# Fitting a minibinder to a PapB/FocB regulator

The surface at issue here is a stretch of helix and the loop leading into it, where small residues sit beside a histidine, an isoleucine and several charged side chains. It belongs to a PapB/FocB family transcriptional regulator of fimbrial expression from *Escherichia coli*, and a 73-residue minibinder covers it with a helix and loop of its own.

Target sequence: MGNNDALLRVRIKQGALVPGKITEDQFCLLVEMSSIRSEKMVQALQEYLVQGKSRIAICENYNLGSSHFSISLDRLQRLSYLASQLSCYYQK

Starting binder sequence: MKVKAKLFMRNLLGNTKIVEVLGPRTLRVYDASDPENPKIYEFKDMDYDVDELIDIGYDMLALEGYFDYKIEQ

A model of the two together, with the target as the first chain:
Amino acid sequence: MGNNDALLRVRIKQGALVPGKITEDQFCLLVEMSSIRSEKMVQALQEYLVQGKSRIAICENYNLGSSHFSISLDRLQRLSYLASQLSCYYQK
Amino acid sequence: MKVKAKLFMRNLLGNTKIVEVLGPRTLRVYDASDPENPKIYEFKDMDYDVDELIDIGYDMLALEGYFDYKIEQ
Repeated sequence: MGNNDALLRVRIKQGALVPGKITEDQFCLLVEMSSIRSEKMVQALQEYLVQGKSRIAICENYNLGSSHFSISLDRLQRLSYLASQLSCYYQK
Repeated sequence: MKVKAKLFMRNLLGNTKIVEVLGPRTLRVYDASDPENPKIYEFKDMDYDVDELIDIGYDMLALEGYFDYKIEQ
């Protein structure tokens, strides 16, 4: 039994991280949970998720491969999804 | 093809995956329990150094729930 919008959840990934819409505090929590090893990648992800800068410009500026950036972003997306699933255990 | 580095990672179930760096754009990944069925990843965006490819492999496996790691170079 899912939430009230279980059908929409199948079509819309819960916990989706919208670039430029993530607060610094939320970002820091996600990074801490992720154990991402590359500090350069963490800085790049912050510019994307918190500041909303272009991912093409970010990867060029940091000399990062687009493939590696996508994988690292997926790590944060999955953690955000899991956090959204865990939230119901803490809201009482 | 010469393996330039290996990354070993375990998940909560005790399963181990191995990432082998084969070249500047090439990773070979397999389960320790099934080494005859590797998956080859060819990156088309740029040449990576060995340390970068290890980080890519780490990030890929971490996404699948692997965490406890060891690197051999």

All structures and outcomes here are computed, and none has been measured in the lab.

In the starting model, binder loop residues F43, D45, M46 and Y48 meet the target at G65, S66 and S67. The binder's helix, from D55 to L63, lies along the target's H68, I71, S72, D74, R75 and R78, and also reaches its S35 and R37. Each candidate makes one swap in the current lead, the best design so far, which at first is the starting design.

## A strand away from the interface

The first candidate carries K39E, and predicted binding is essentially unchanged. Position 39 sits on a binder strand, where neither lysine nor glutamate keeps up any contact with the target, which probably explains why reversing the charge matters so little. Elsewhere, binder D45 picks up a hydrogen bond to target S67, but the swap is not kept.

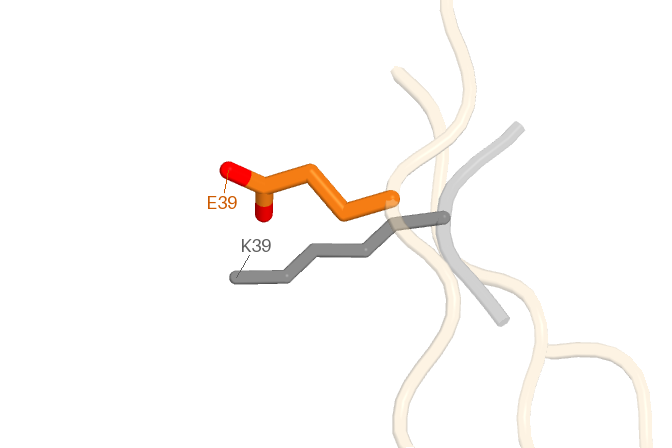
K39E, with the old side chain in gray and the new one in orange; target residues are blue in close-ups, though none is near enough to appear here. In every panel, a dashed line is a polar contact in that particular model; the description keeps to bonds found in a majority of the models.

## The helix that faces the target

D55Y, on the binder's helix, is expected to give a much weaker binder. The aspartate forms a salt bridge with target R37, whereas the tyrosine version cannot be placed on the target with confidence. Losing the charge and adding a bulky ring are both plausible causes.

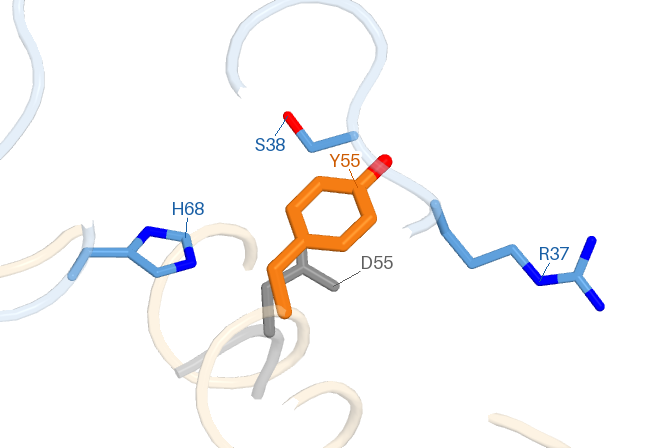
The binder's D55Y swap beside target R37, S38 and H68.

With A62N, further along the helix, predicted binding is reduced. Alanine rests against target R75, and the asparagine candidate has no reliable bound model. A polar amide may be a poor partner for the hydrocarbon stem of that arginine, though there are no new contacts to check the idea against.

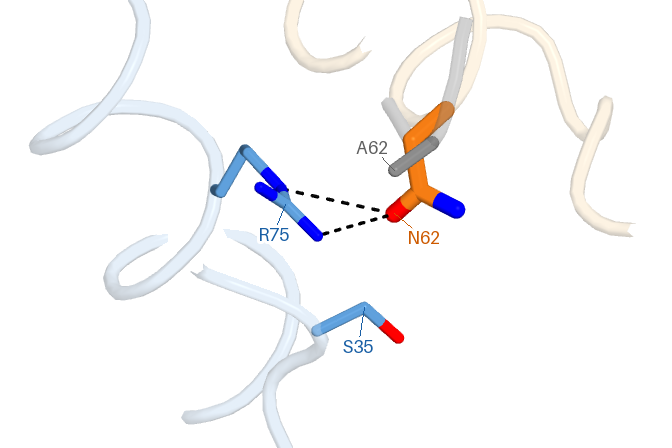
A62N on the binder, with target S35 and R75.

Next door, L63F also lowers predicted binding. Leucine lies against target D74 and R75 and has a backbone hydrogen bond with target R78, but with phenylalanine the binder's placement becomes uncertain. Both side chains are hydrophobic, which suggests that size and shape matter here. The starting design remains the current lead.

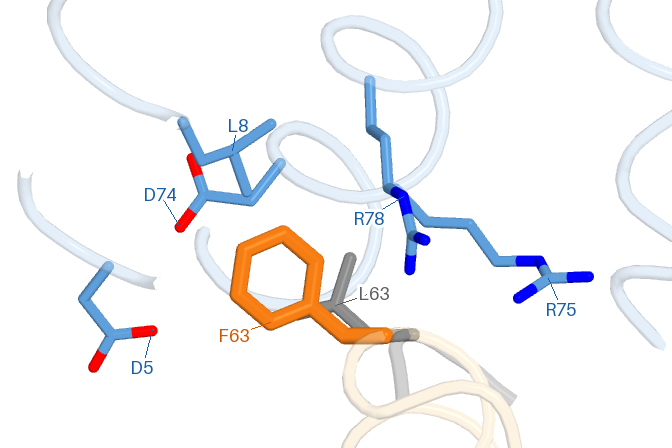
L63F on the binder, among target D5, L8, D74, R75 and R78.

The candidate with D59S, in the middle of the helix's contact face, is expected to be a much stronger binder. Aspartate hydrogen bonds to target H68 and S72 and forms a salt bridge with target R75. Serine gives up those bonds, but stays against R75, hydrogen bonds to it and also touches target I71.

The surrounding contacts shift too. Binder Y48 and E52 now press against target H68, and binder D45 gains a hydrogen bond to target S67, while binder D55 and Y58 let go of the target's S35 and R37 patch. One reading is that the smaller side chain lets the binder settle better along the target helix, which is worth more than a salt bridge. This candidate becomes the current lead.

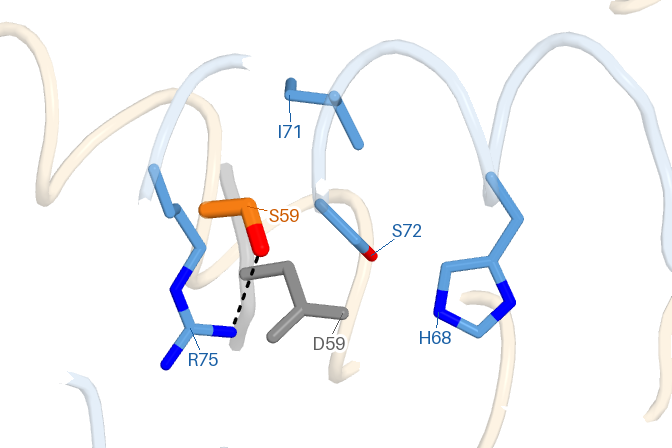
The binder's D59S swap, with target H68, I71, S72 and R75.

## Around the target's H68 and R75

E52D shortens an acidic side chain on the binder's helix, and predicted binding drops sharply. Glutamate leans on target H68, while the aspartate version yields no trustworthy arrangement of the two proteins. The charge is the same, so the cause may be the lost reach, or aspartate's poorer fit in a helix.

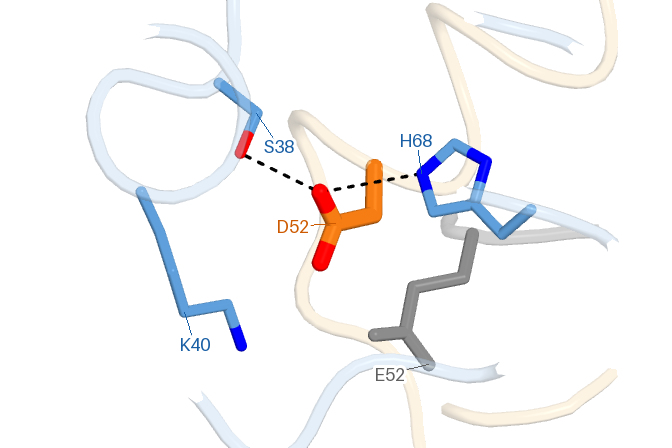
E52D on the binder, near target S38, K40 and H68.

A62L enlarges a nonpolar side chain on the same helix, and predicted binding is improved. In the current lead, the alanine no longer has a lasting contact with the target, but leucine reaches target R75 and lies against it. Arginine's charged tip sits on a hydrocarbon stem, and a longer greasy side chain probably makes use of that surface. The current lead now carries both D59S and A62L.

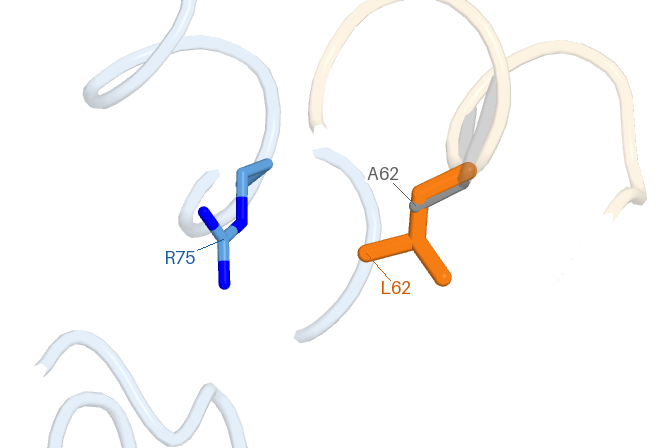
The binder's A62L swap next to target R75.

The D55H candidate is expected to bind far more weakly. In the current lead, binder D55 touches and hydrogen bonds to target H68 and forms a salt bridge with target R75. With histidine, no dependable complex emerges. Like tyrosine earlier, it replaces a compact acid with a ring lacking negative charge, which suggests that this spot prefers the acid even after its partners have changed.

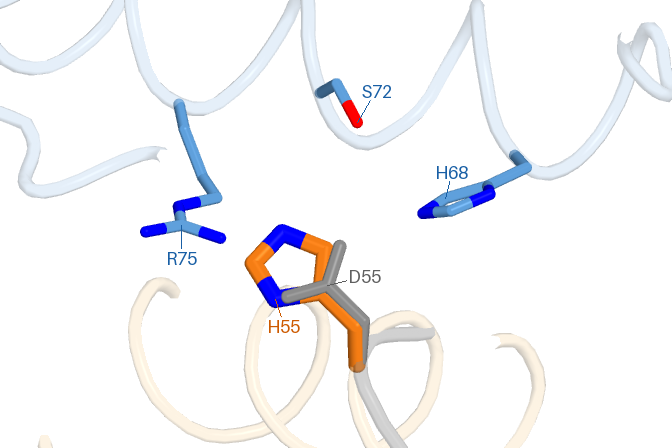
The D55H variant laid onto the earlier design's pose, with target H68, S72 and R75.

E52R reverses a charge on the binder's helix and greatly reduces predicted binding. Glutamate's contact with target H68 gives way to a model too uncertain to interpret. A long, positive side chain may be unwelcome near target K40, but charge cannot be the whole story at this position, because aspartate also fares badly.

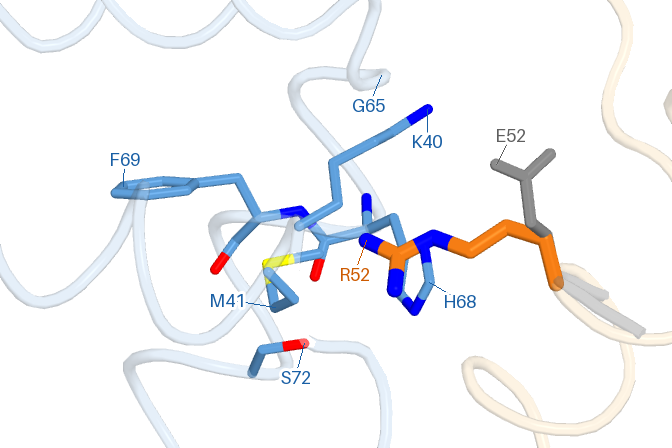
The E52R variant laid onto the earlier design's pose, with target K40, M41, G65, H68, F69 and S72.

## The patch from the target's I71 to R78

With L63H, predicted binding is much reduced. In the current lead, binder L63 nestles among target I71, D74, R75 and R78. Histidine still touches D74 and R78, with a backbone hydrogen bond to the latter, but loses I71 and R75.

Elsewhere, binder Y69 gains a hydrogen bond to target R37, while hydrogen bonds from binder D45 to target S67 and from binder Y48 to the backbone of target H68 disappear. The flat, polar ring seems to fill this site less well than leucine, with effects that spread to the loop.

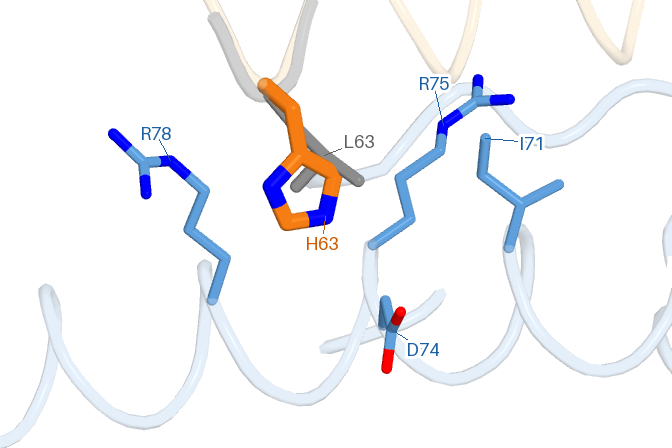
L63H on the binder, surrounded by target I71, D74, R75 and R78.

L63D puts an acid in the same place and is expected to make a far weaker binder. Aspartate forms a salt bridge with target R75 but retains none of leucine's packing. Meanwhile R75 loses its salt bridge to binder D55 and its hydrogen bond to binder S59, and binder Y58 comes to touch target S35. The new charge pair appears to come at the expense of existing bonds as well as nonpolar contact, so leucine stays.

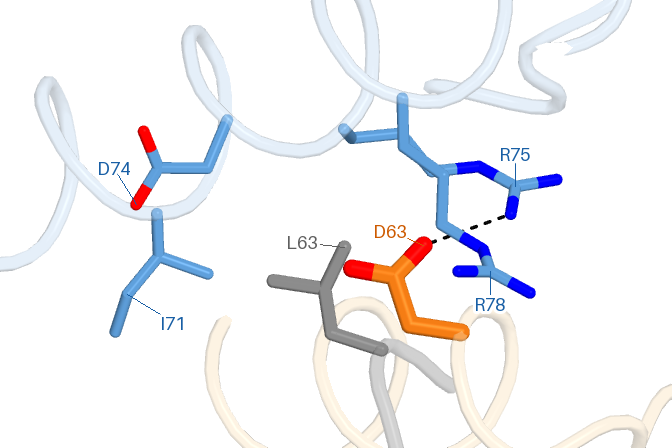
L63D on the binder, with target I71, D74, R75 and R78.

## The binder's loop

D45E lengthens an acid in the loop and leaves predicted binding about the same. Aspartate sits against target G65 and hydrogen bonds to the backbone of target S66 and S67, as well as to the S67 side chain. Glutamate keeps all of this except the bond to S66, and binder M46 loses touch with target L64. The loop can apparently accommodate either acid, and the current lead keeps D45.

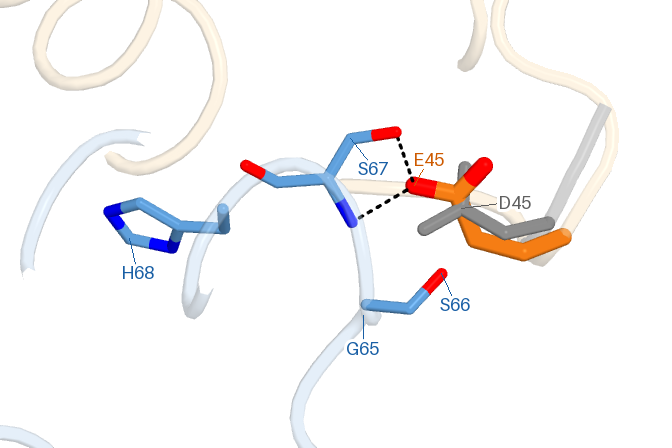
The binder's D45E swap alongside target G65, S66, S67 and H68.

## Along the helix face

For Y58R, on the binder's helix, predicted binding falls steeply. Tyrosine lies against target R75, but the arginine candidate docks in a different pose. There the new side chain touches target D74 and forms a salt bridge with it, while sitting close to the like charge of the target's R55. A positive charge beside target R75 may disfavor the original pose, and the new salt bridge does not appear to compensate.

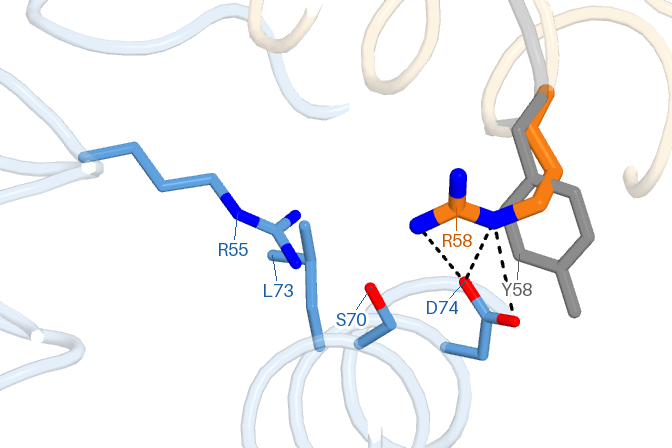
Y58R, with the old binder laid onto the new pose beside target R55, S70, L73 and D74.

The E52Y candidate is expected to be a much weaker binder. Where glutamate rests on target H68, tyrosine leaves the binder without a convincing position. A shorter acid, a long base and an aromatic ring all do poorly here, suggesting that glutamate's combination of length and charge is what suits the site.

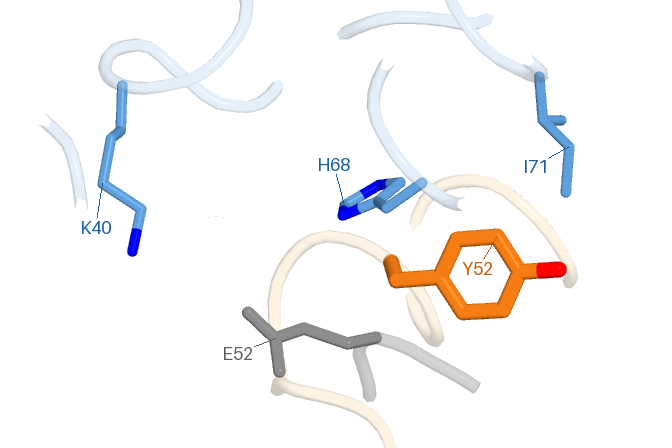
E52Y on the binder, with target K40, H68 and I71.

One helical turn along, I56Y strongly reduces predicted binding. Isoleucine also sits against target H68, and the tyrosine version cannot be modelled on the target with any certainty. Binder Y48, E52 and D55 already gather around that histidine, so there may be no room for a large ring.

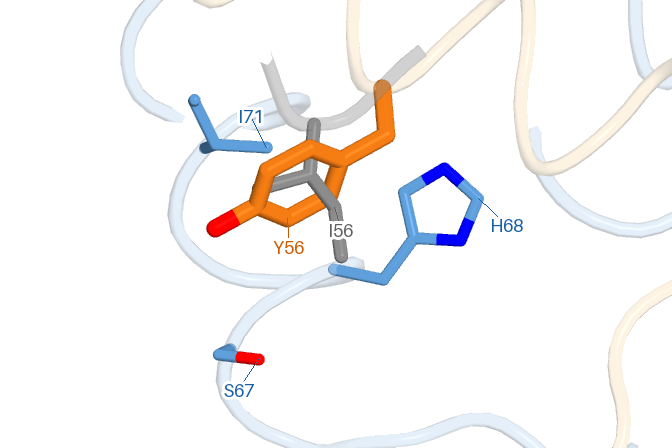
The binder's I56Y swap near target S67, H68 and I71.

With S59Q, the candidate is expected to be a weaker binder. Glutamine keeps serine's contacts with target I71 and R75, including the hydrogen bond, and adds a hydrogen bond to the backbone of target S35. However, binder Y58 moves from target R75 to S35, binder D55 loses its salt bridge to R75, and binder M46 parts from target L64. As with the original aspartate, a side chain larger than serine seems to make bonds of its own at a cost to its neighbors.

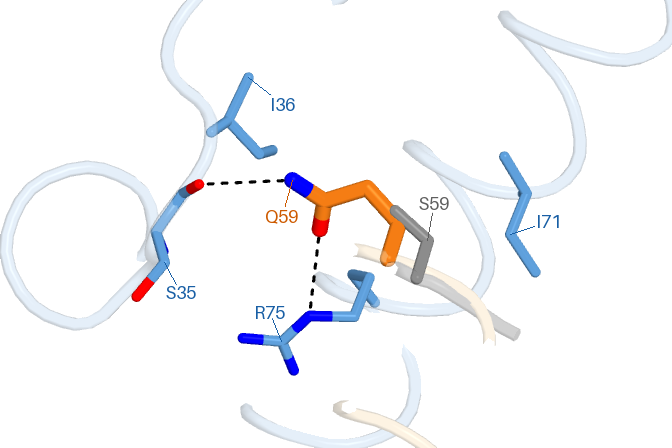
S59Q on the binder, with target S35, I36, I71 and R75.

L62E places an acid on the helix, and predicted binding is greatly reduced. Leucine's packing against target R75 is exchanged for a salt bridge to that arginine and a hydrogen bond to target S35, while binder M46 loses contact with target L64. Polar groups must shed water to pair up, and these bonds may not repay that cost or the lost packing. The earlier asparagine result fits the same preference for a nonpolar residue.

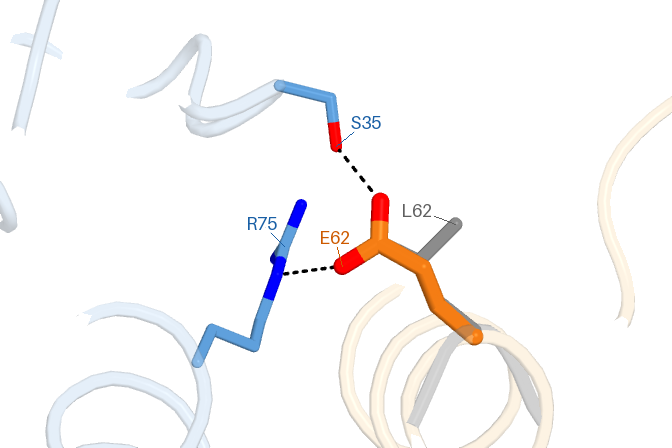
L62E, with the old binder laid onto the new pose beside target S35 and R75.

## The whole interface

The best design overall carries D59S and A62L, and it is expected to be a much stronger binder than the starting design. Its interface is predicted with confidence.

Final binder sequence: MKVKAKLFMRNLLGNTKIVEVLGPRTLRVYDASDPENPKIYEFKDMDYDVDELIDIGYSMLLLEGYFDYKIEQ

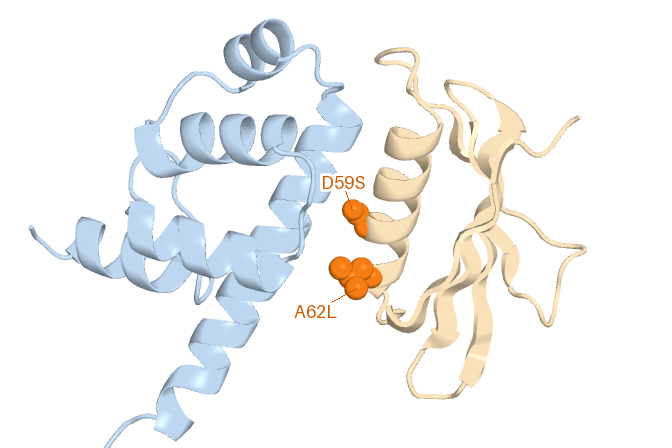
The final complex, with the target in pale blue, the binder in pale orange and the side chains that differ from the start as orange spheres.

The predictions favor a binder helix that fits closely around the target's H68, I71 and R75. Target H68 is best met by glutamate at binder position 52, aspartate at 55 and isoleucine at 56, with that aspartate also pairing with target R75. Position 59 favors a small serine over aspartate or glutamine. Leucines at 62 and 63, together with binder Y58 and M60, supply the packing across the target's I71 to R78 stretch. In the binder's loop, either acid at 45 can hydrogen bond to target S67, while F43, M46 and Y48 add contacts whose importance is untested.

The predictions argue against rings at binder positions 52, 55, 56 and 63, arginine at 52 or 58, a shorter acid at 52, and polar or charged residues at 62 and 63. In particular, they do not reward surrounding target R75 with acids. An acid at 59, 62 or 63 can form a salt bridge with it, yet predicted binding is better in each case with an uncharged side chain that fits the space.